# Reading a minibinder interface on UPF0102 protein ENW57_01720

The surface covered by our binder is a largely hydrophobic patch where a helix lies beside a strand and the C-terminal tail. It belongs to UPF0102 protein ENW57_01720 from Candidatus Roizmanbacteria. All structures and binding effects here come from a prediction model, not from laboratory tests.

Target sequence: MGFHKLEVGKTGEEIATKFLKSRGFQILARNFRTNFGELDIVAQKENKISFVEVKTRIGLTKGKPYEAVNKGKLNRLKKAVNYYLLNNNCKDVKLSFDVVSIVLNDSLKPEKIDYFQGMEI

Starting 69-residue minibinder: MSLYERAIRALTRLIRKTKDPEARRKLRRIRRIVRRNPRKESEMYYFNVMLKAVQAAGAAARGFLEFLA

Folding the sequences together gives this model.
């Protein structure tokens, strides 16, 4: 099965967006881009802003989402989050980094969705 | 150096630089929680530690975001 990386990523992001909305989130930004990094989704529910990384795969391979976020991607996420925080007033708002992991079948339909919310401190 | 060791060092430096007592108390609480999980290796976990520290310390935490590469 040979799908283009961009098509799989766009499908996954759309699925993640609908999933987050169904859980009560409002989508503040999608594909938030800076010169040094990008954020897949910025979402808000009540007094919490979640920076959400979307991980999408085709097939039967299983993996933990935090293990799939490589070092290069994490560095870009850090830079984009820093830029967002400098340009948006986030005082008295809880912050979280979350991962939505999506496994698609061969027809590009969601077979499994896992949502990993940031840890309570 | 492990992610754990880097996080503990960064939190300790941030606590020393933070003058507001309430912010310092919150940062010490975060450090205590992290110390309870010394075997934690998840980059996602430590990214969230970073976010909570920034939230607790406000402006004093600006350099802390550069800690996690």
């Amino acid at each position: 099965m040979g799908f283009h990386k961009l098509e799989v990523g766009k499908t996954g992001e759309e699925i993640a967006t609908k999933f987050l909305k169904s859980r009560g989130f409002q989508i503040l930004a999608r594909n938030f881009r800076t010169n040094f990094g990008e954020l897949d989704i910025v979402a808000q529910k009540e007094n919490k802003i979640s920076f959400v990384e979307v991980k999408t795969r085709i097939g039967l391979t299983k993996g933990k989402p935090y293990e799939a976020v490589n070092k290069g991607k994490l560095n870009r996420l850090k830079k984009a989050v820093n830029y967002y925080l400098l340009n948006n007033n986030c005082k008295d708002v809880k912050l979280s980094f979350d991962v939505v992991s999506i496994v698609l079948n061969d027809s590009l339909k969601p077979e499994k969705i896992d949502y990993f919310q940031g840890m309570e401190i | 150096m492990s992610l754990y060791e880097r996080a503990i060092r960064a939190l300790t430096r941030l606590i020393r630089k933070t003058k507001d007592p309430e912010a310092r108390r919150k940062l010490r609480r975060i450090r205590r929680i992290v110390r309870r999980n010394p075997r934690k290796e998840s980059e996602m976990y430590y990214f969230n530690v970073m976010l909570k520290a920034v939230q607790a310390a406000g402006a004093a935490a600006r350099g802390f975001l550069e800690f996690l590469a």

The binder's third helix makes most of the initial contacts, reaching the target's helix (L74, K78, V81), strand (L95 to D98) and tail (M119, I121). Each mutant is built on, and compared with, the current lead. Substituted residues are always the binder's, and the partners they touch are the target's.

## E43D and F47M

E43 rests on target L74, and F47 on L74, K78, V81 and F97. For this mutant, binding probably improves, and it becomes the current lead. D43 adds a hydrogen bond to the V69 backbone, while M47 keeps all its predecessor's partners except V81. The shorter acid may suit that backbone, though either substitution could be responsible.

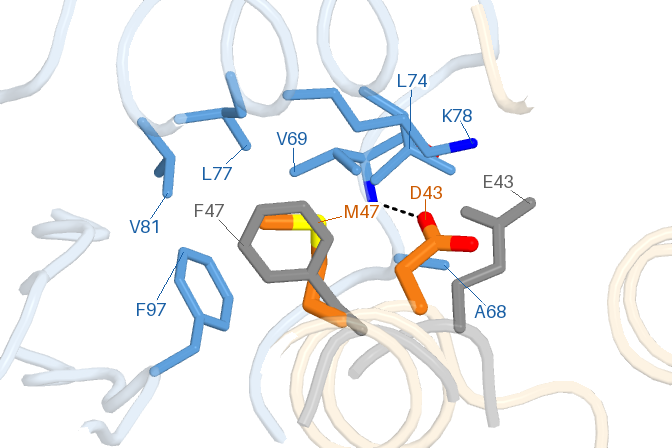
F47M and E43D near target V69, L74 and F97, with old side chains gray, new ones orange and target residues blue. Dashes in these pictures mark polar contacts in a single prediction; the text follows the consensus of the predictions, so the two can differ.

## N48Y and R62F

N48 hydrogen-bonds to the target's F97 backbone, while R62 has no steady partner. The predicted effect is strongly unfavorable. The model cannot place this binder reliably, perhaps because tyrosine is too large to reproduce the amide's bond.

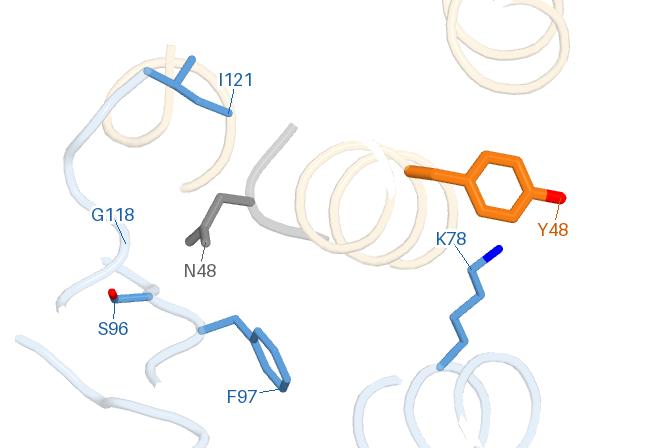
N48Y laid onto the earlier pose, near target F97 and G118.

## Q55W and L68Y

Q55 bonds to the target's V93 backbone and touches K94 and L95; L68 leans on K78. With these substitutions, the binder likely ranks far below the current lead. No convincing complex emerges. Losing a backbone bond or adding two bulky rings could explain it.

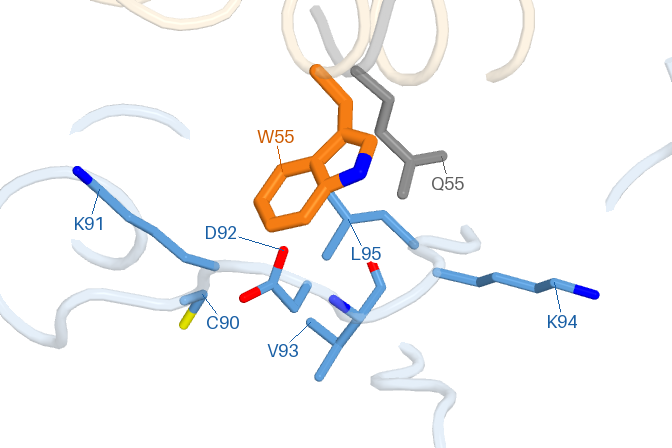
Q55W beside target V93, K94 and L95.

## L65F and E66L

L65 touches target N82, and E66 has no lasting contact. Binding holds steady, per the model, so the lead stays. F65 adds K78 and L66 grazes K79, apparently to little net effect.

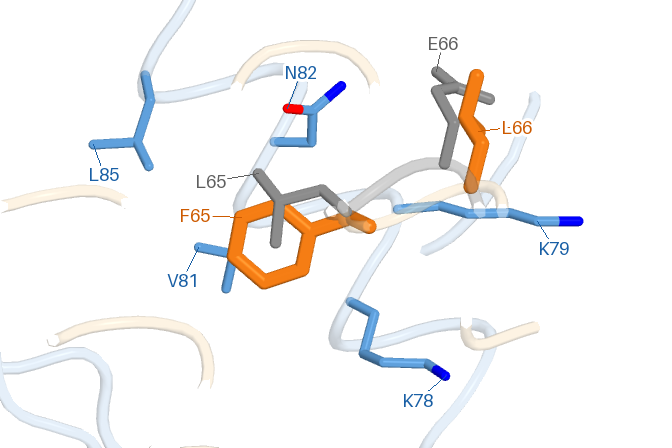
L65F and E66L near target K78, K79 and N82.

## D43E and A69E

D43 holds the target's V69 backbone, and binder A69 brushes K79. The mutant is expected to bind about as before. E43 keeps only L74 and E69 finds no partner, suggesting that the V69 bond is dispensable.

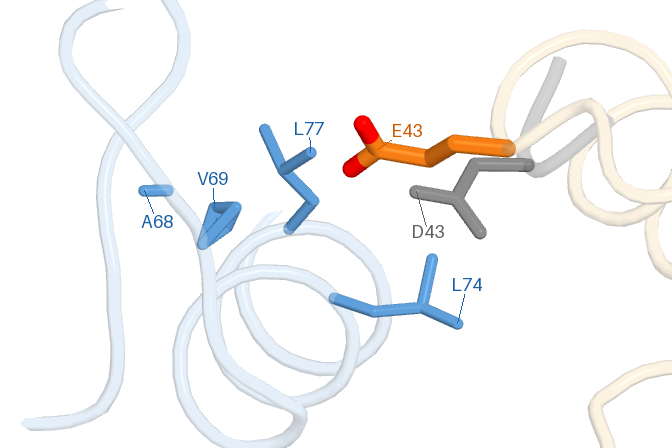
D43E near target V69 and L74.

## D43L and M47Y

D43 meets target V69 and L74, while M47 lies against L74, K78 and F97. In brief, the prediction is much worse. No dependable pose is found. Phenylalanine once fitted at 47, so tyrosine's hydroxyl or the loss of polarity at 43 may be at fault.

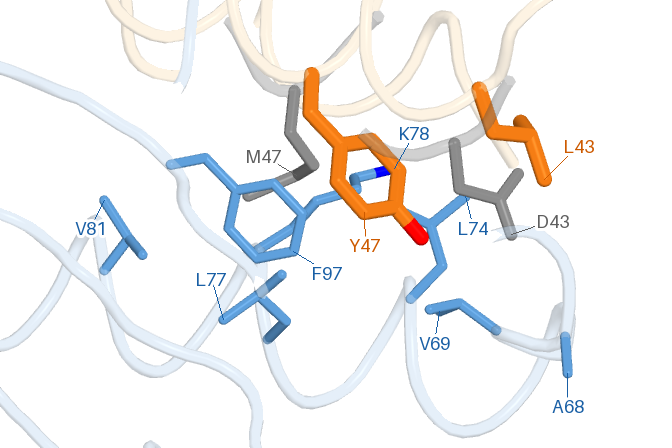
M47Y and D43L among target V69, L74, K78 and F97.

## N48S and Q55R

N48 and Q55 both hydrogen-bond to the target's backbone, at F97 and V93. For this mutant, binding probably deteriorates sharply. Its placement is uncertain; serine may be too short, or arginine too long, to preserve those bonds.

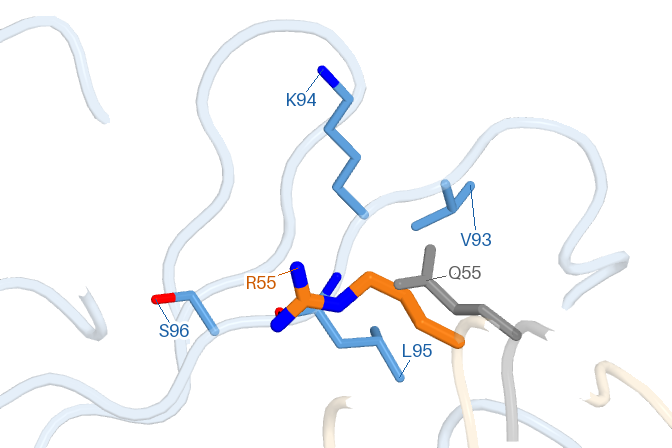
Q55R beside target V93, K94 and L95.

## D43S and E66K

D43 bonds to target V69, whereas E66 has no regular partner. The computed call is neutral, and the lead is unchanged. S43 touches only L74 and K66 stays free, so neither acid appears essential.

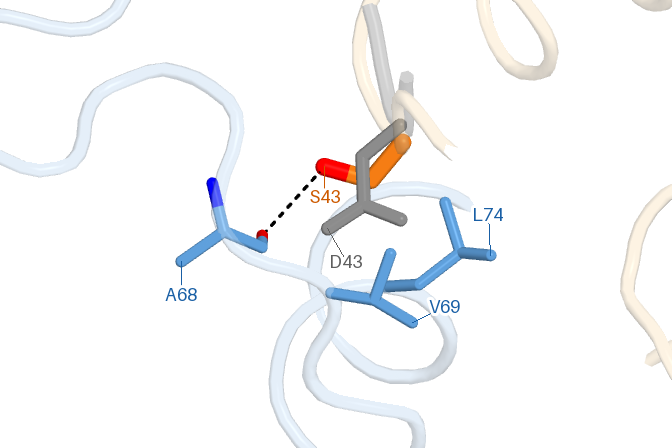
D43S near target A68, V69 and L74.

## S42N and K52Y

S42 makes no steady contact, and K52 lies on target I121. The mutant likely ranks below the current lead. N42 remains unengaged, while Y52 bonds to the M119 backbone and touches E120 and I121. These extra contacts do not explain the decline, though losing a positive charge near E120 might.

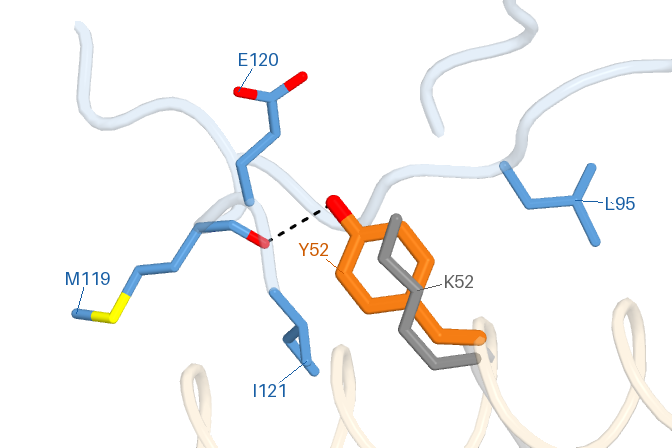
K52Y against target M119, E120 and I121.

## L51R and E66Q

Binder L51 nestles against the target's F51, L95, S96 and F97; E66 is free. Modelled binding drops steeply. No reliable pose remains. Since position 66 has tolerated other changes, the likely cause is a charge forced into a hydrophobic site.

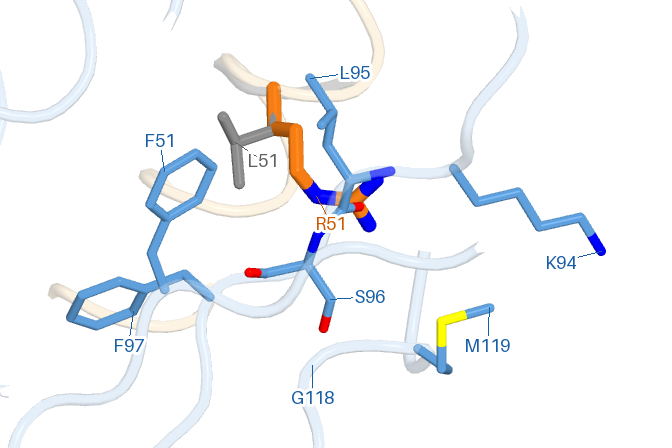
L51R laid onto the earlier pose, near target F51, L95 and F97.

## R62L and L65F

R62 lacks a steady partner, and L65 touches target N82. The binder is now predicted to bind far more readily, and this mutant becomes the current lead.

The pose shifts: L62 settles on K78 and N82, and F65 forms a backbone hydrogen bond with K78. Binder M47, V54 and F67 gain target L77, L95 and L74, respectively. Leucine plausibly suits the hydrocarbon stem of K78 better than a like-charged arginine does. L65F appeared earlier without benefit, which points to R62L or to the combination.

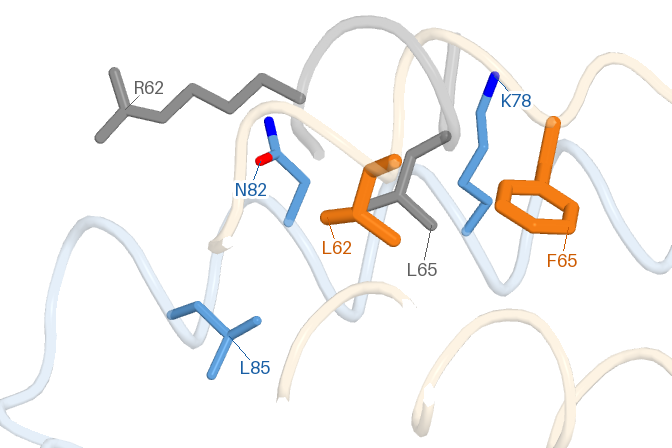
R62L and L65F near target K78, N82 and L85, with the old binder laid onto the new pose.

## D43E and F65L

D43 now only skims target N70 and L74, while F65 makes its backbone bond with K78. Summed up, the forecast is much worse. L65 loses contact, and E43 approaches the like-charged target E53. Repulsion may matter in this pose, although glutamate was tolerated earlier; the ring at 65 may also help position its loop.

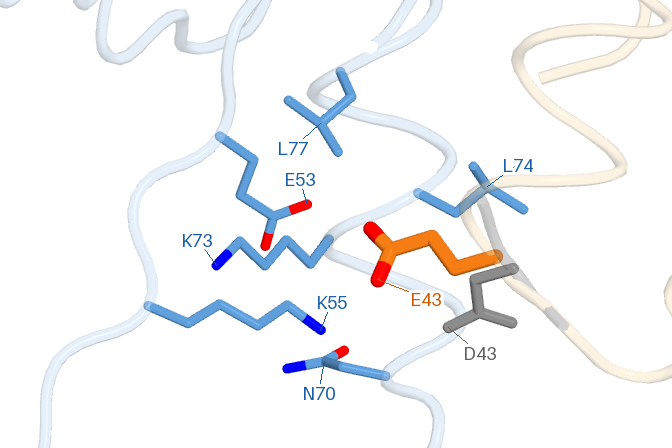
D43E near target E53, N70 and L74.

## A59V and F67E

A59 grazes target N82, while F67 touches L74 and makes a backbone bond with N75. For this mutant, binding probably improves, and it becomes the current lead.

V59 reaches L85, and E67 lightly brushes K71 through N75. Binder K52 gains a salt bridge with E120, and L62 a backbone bond with K78. Valine may add hydrophobic contact while glutamate complements nearby lysines, but their contributions cannot be separated.

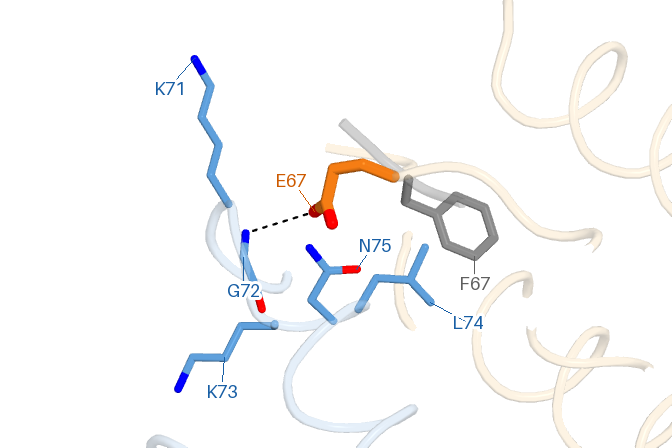
F67E beside target K71, K73, L74 and N75.

## D43E and N48H

D43 touches target V69, and N48 bonds to the F97 backbone. The predicted verdict is heavily unfavorable. The model finds no trustworthy pose. Every mutant replacing N48 has fared this way, suggesting a specific need for asparagine, although each carries a second substitution.

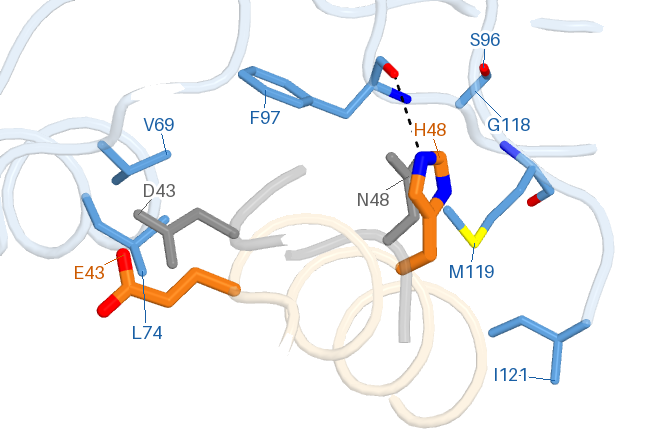
N48H and D43E near target V69, L74 and F97.

## L62F and F65L

L62 covers target K78, V81 and N82, and both L62 and F65 make backbone bonds with K78. The mutant likely ranks well below the current lead. F62 adds L85, but neither bond is retained and L65 only grazes K78. Both F65L mutants decline sharply, so that ring probably matters in this pose.

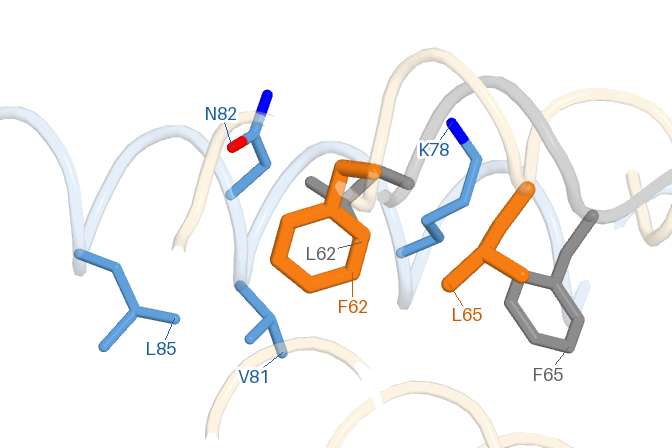
L62F and F65L near target K78, V81, N82 and L85.

## I33Y and M50A

I33 rests on target I121, and M50 spans L74, L77 and K78. Binding drops, per the model. Y33 keeps I121, but A50 reaches nothing, and binder K52 loses its salt bridge. Removing methionine's hydrophobic reach is a plausible cause.

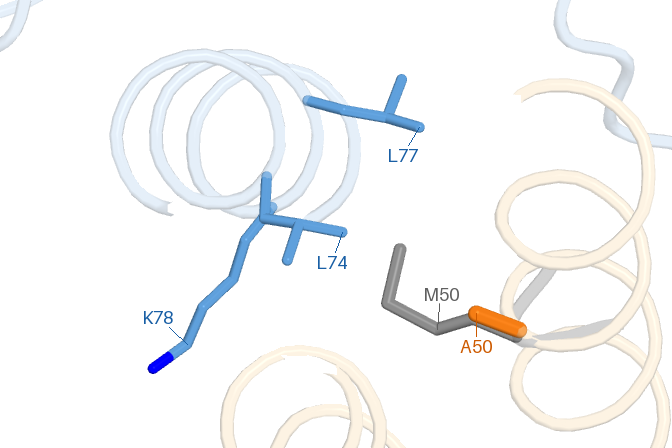
M50A opposite target L74, L77 and K78.

## L51I and L62D

Binder L51 contacts target L77 and L95 to F97, while L62 covers K78, V81 and N82. The mutant is expected to bind far less readily. The pose moves, I51 keeps L95 and F97 but loses L77 and S96, and D62 disengages. Aspartate probably cannot replace leucine's nonpolar contacts, and isoleucine's branching may also disturb the fit.

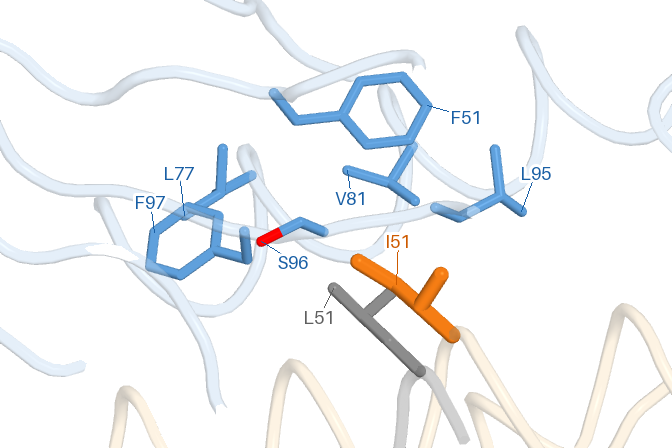
L51I among target F51, V81, L95 and F97.

## What this target wants

The best design carries E43D, F47M, A59V, R62L, L65F and F67E. It has a confidently modelled interface and is predicted to bind far better than the start.

Final sequence: MSLYERAIRALTRLIRKTKDPEARRKLRRIRRIVRRNPRKESDMYYMNVMLKAVQAAGVAALGFFEELA

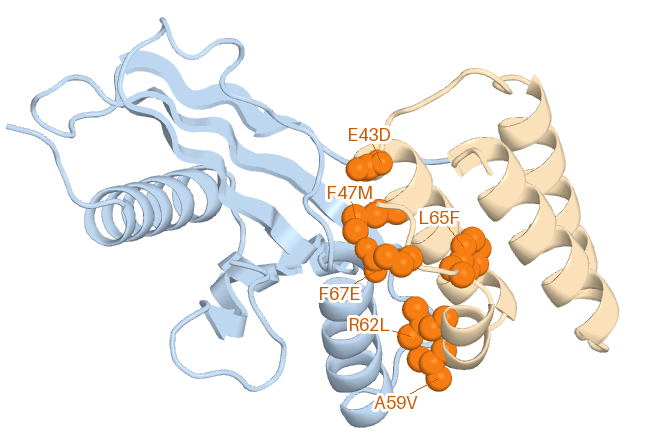
The final complex, with the target pale blue, the binder pale orange and side chains that differ from the start as orange spheres.

The predictions favor a hydrophobic center, with binder M44, M47, M50 and L51 covering target L74, L77, L95 and F97. Beside it, they favor the amides N48 and Q55 for bonding to the strand's backbone, and K52 opposite target E120. Along the target's helix, they favor the aliphatic V59 and L62, supported by the aromatic F65. A small polar residue suits binder position 43, while 66 appeared tolerant in the earlier pose.

Because substitutions came in pairs, the warnings are inferences: avoid charge at binder positions 51 and 62, replacing either amide, shrinking M50 or F65, and tyrosine at 47 or 52. Additional contacts alone do not guarantee better predicted binding.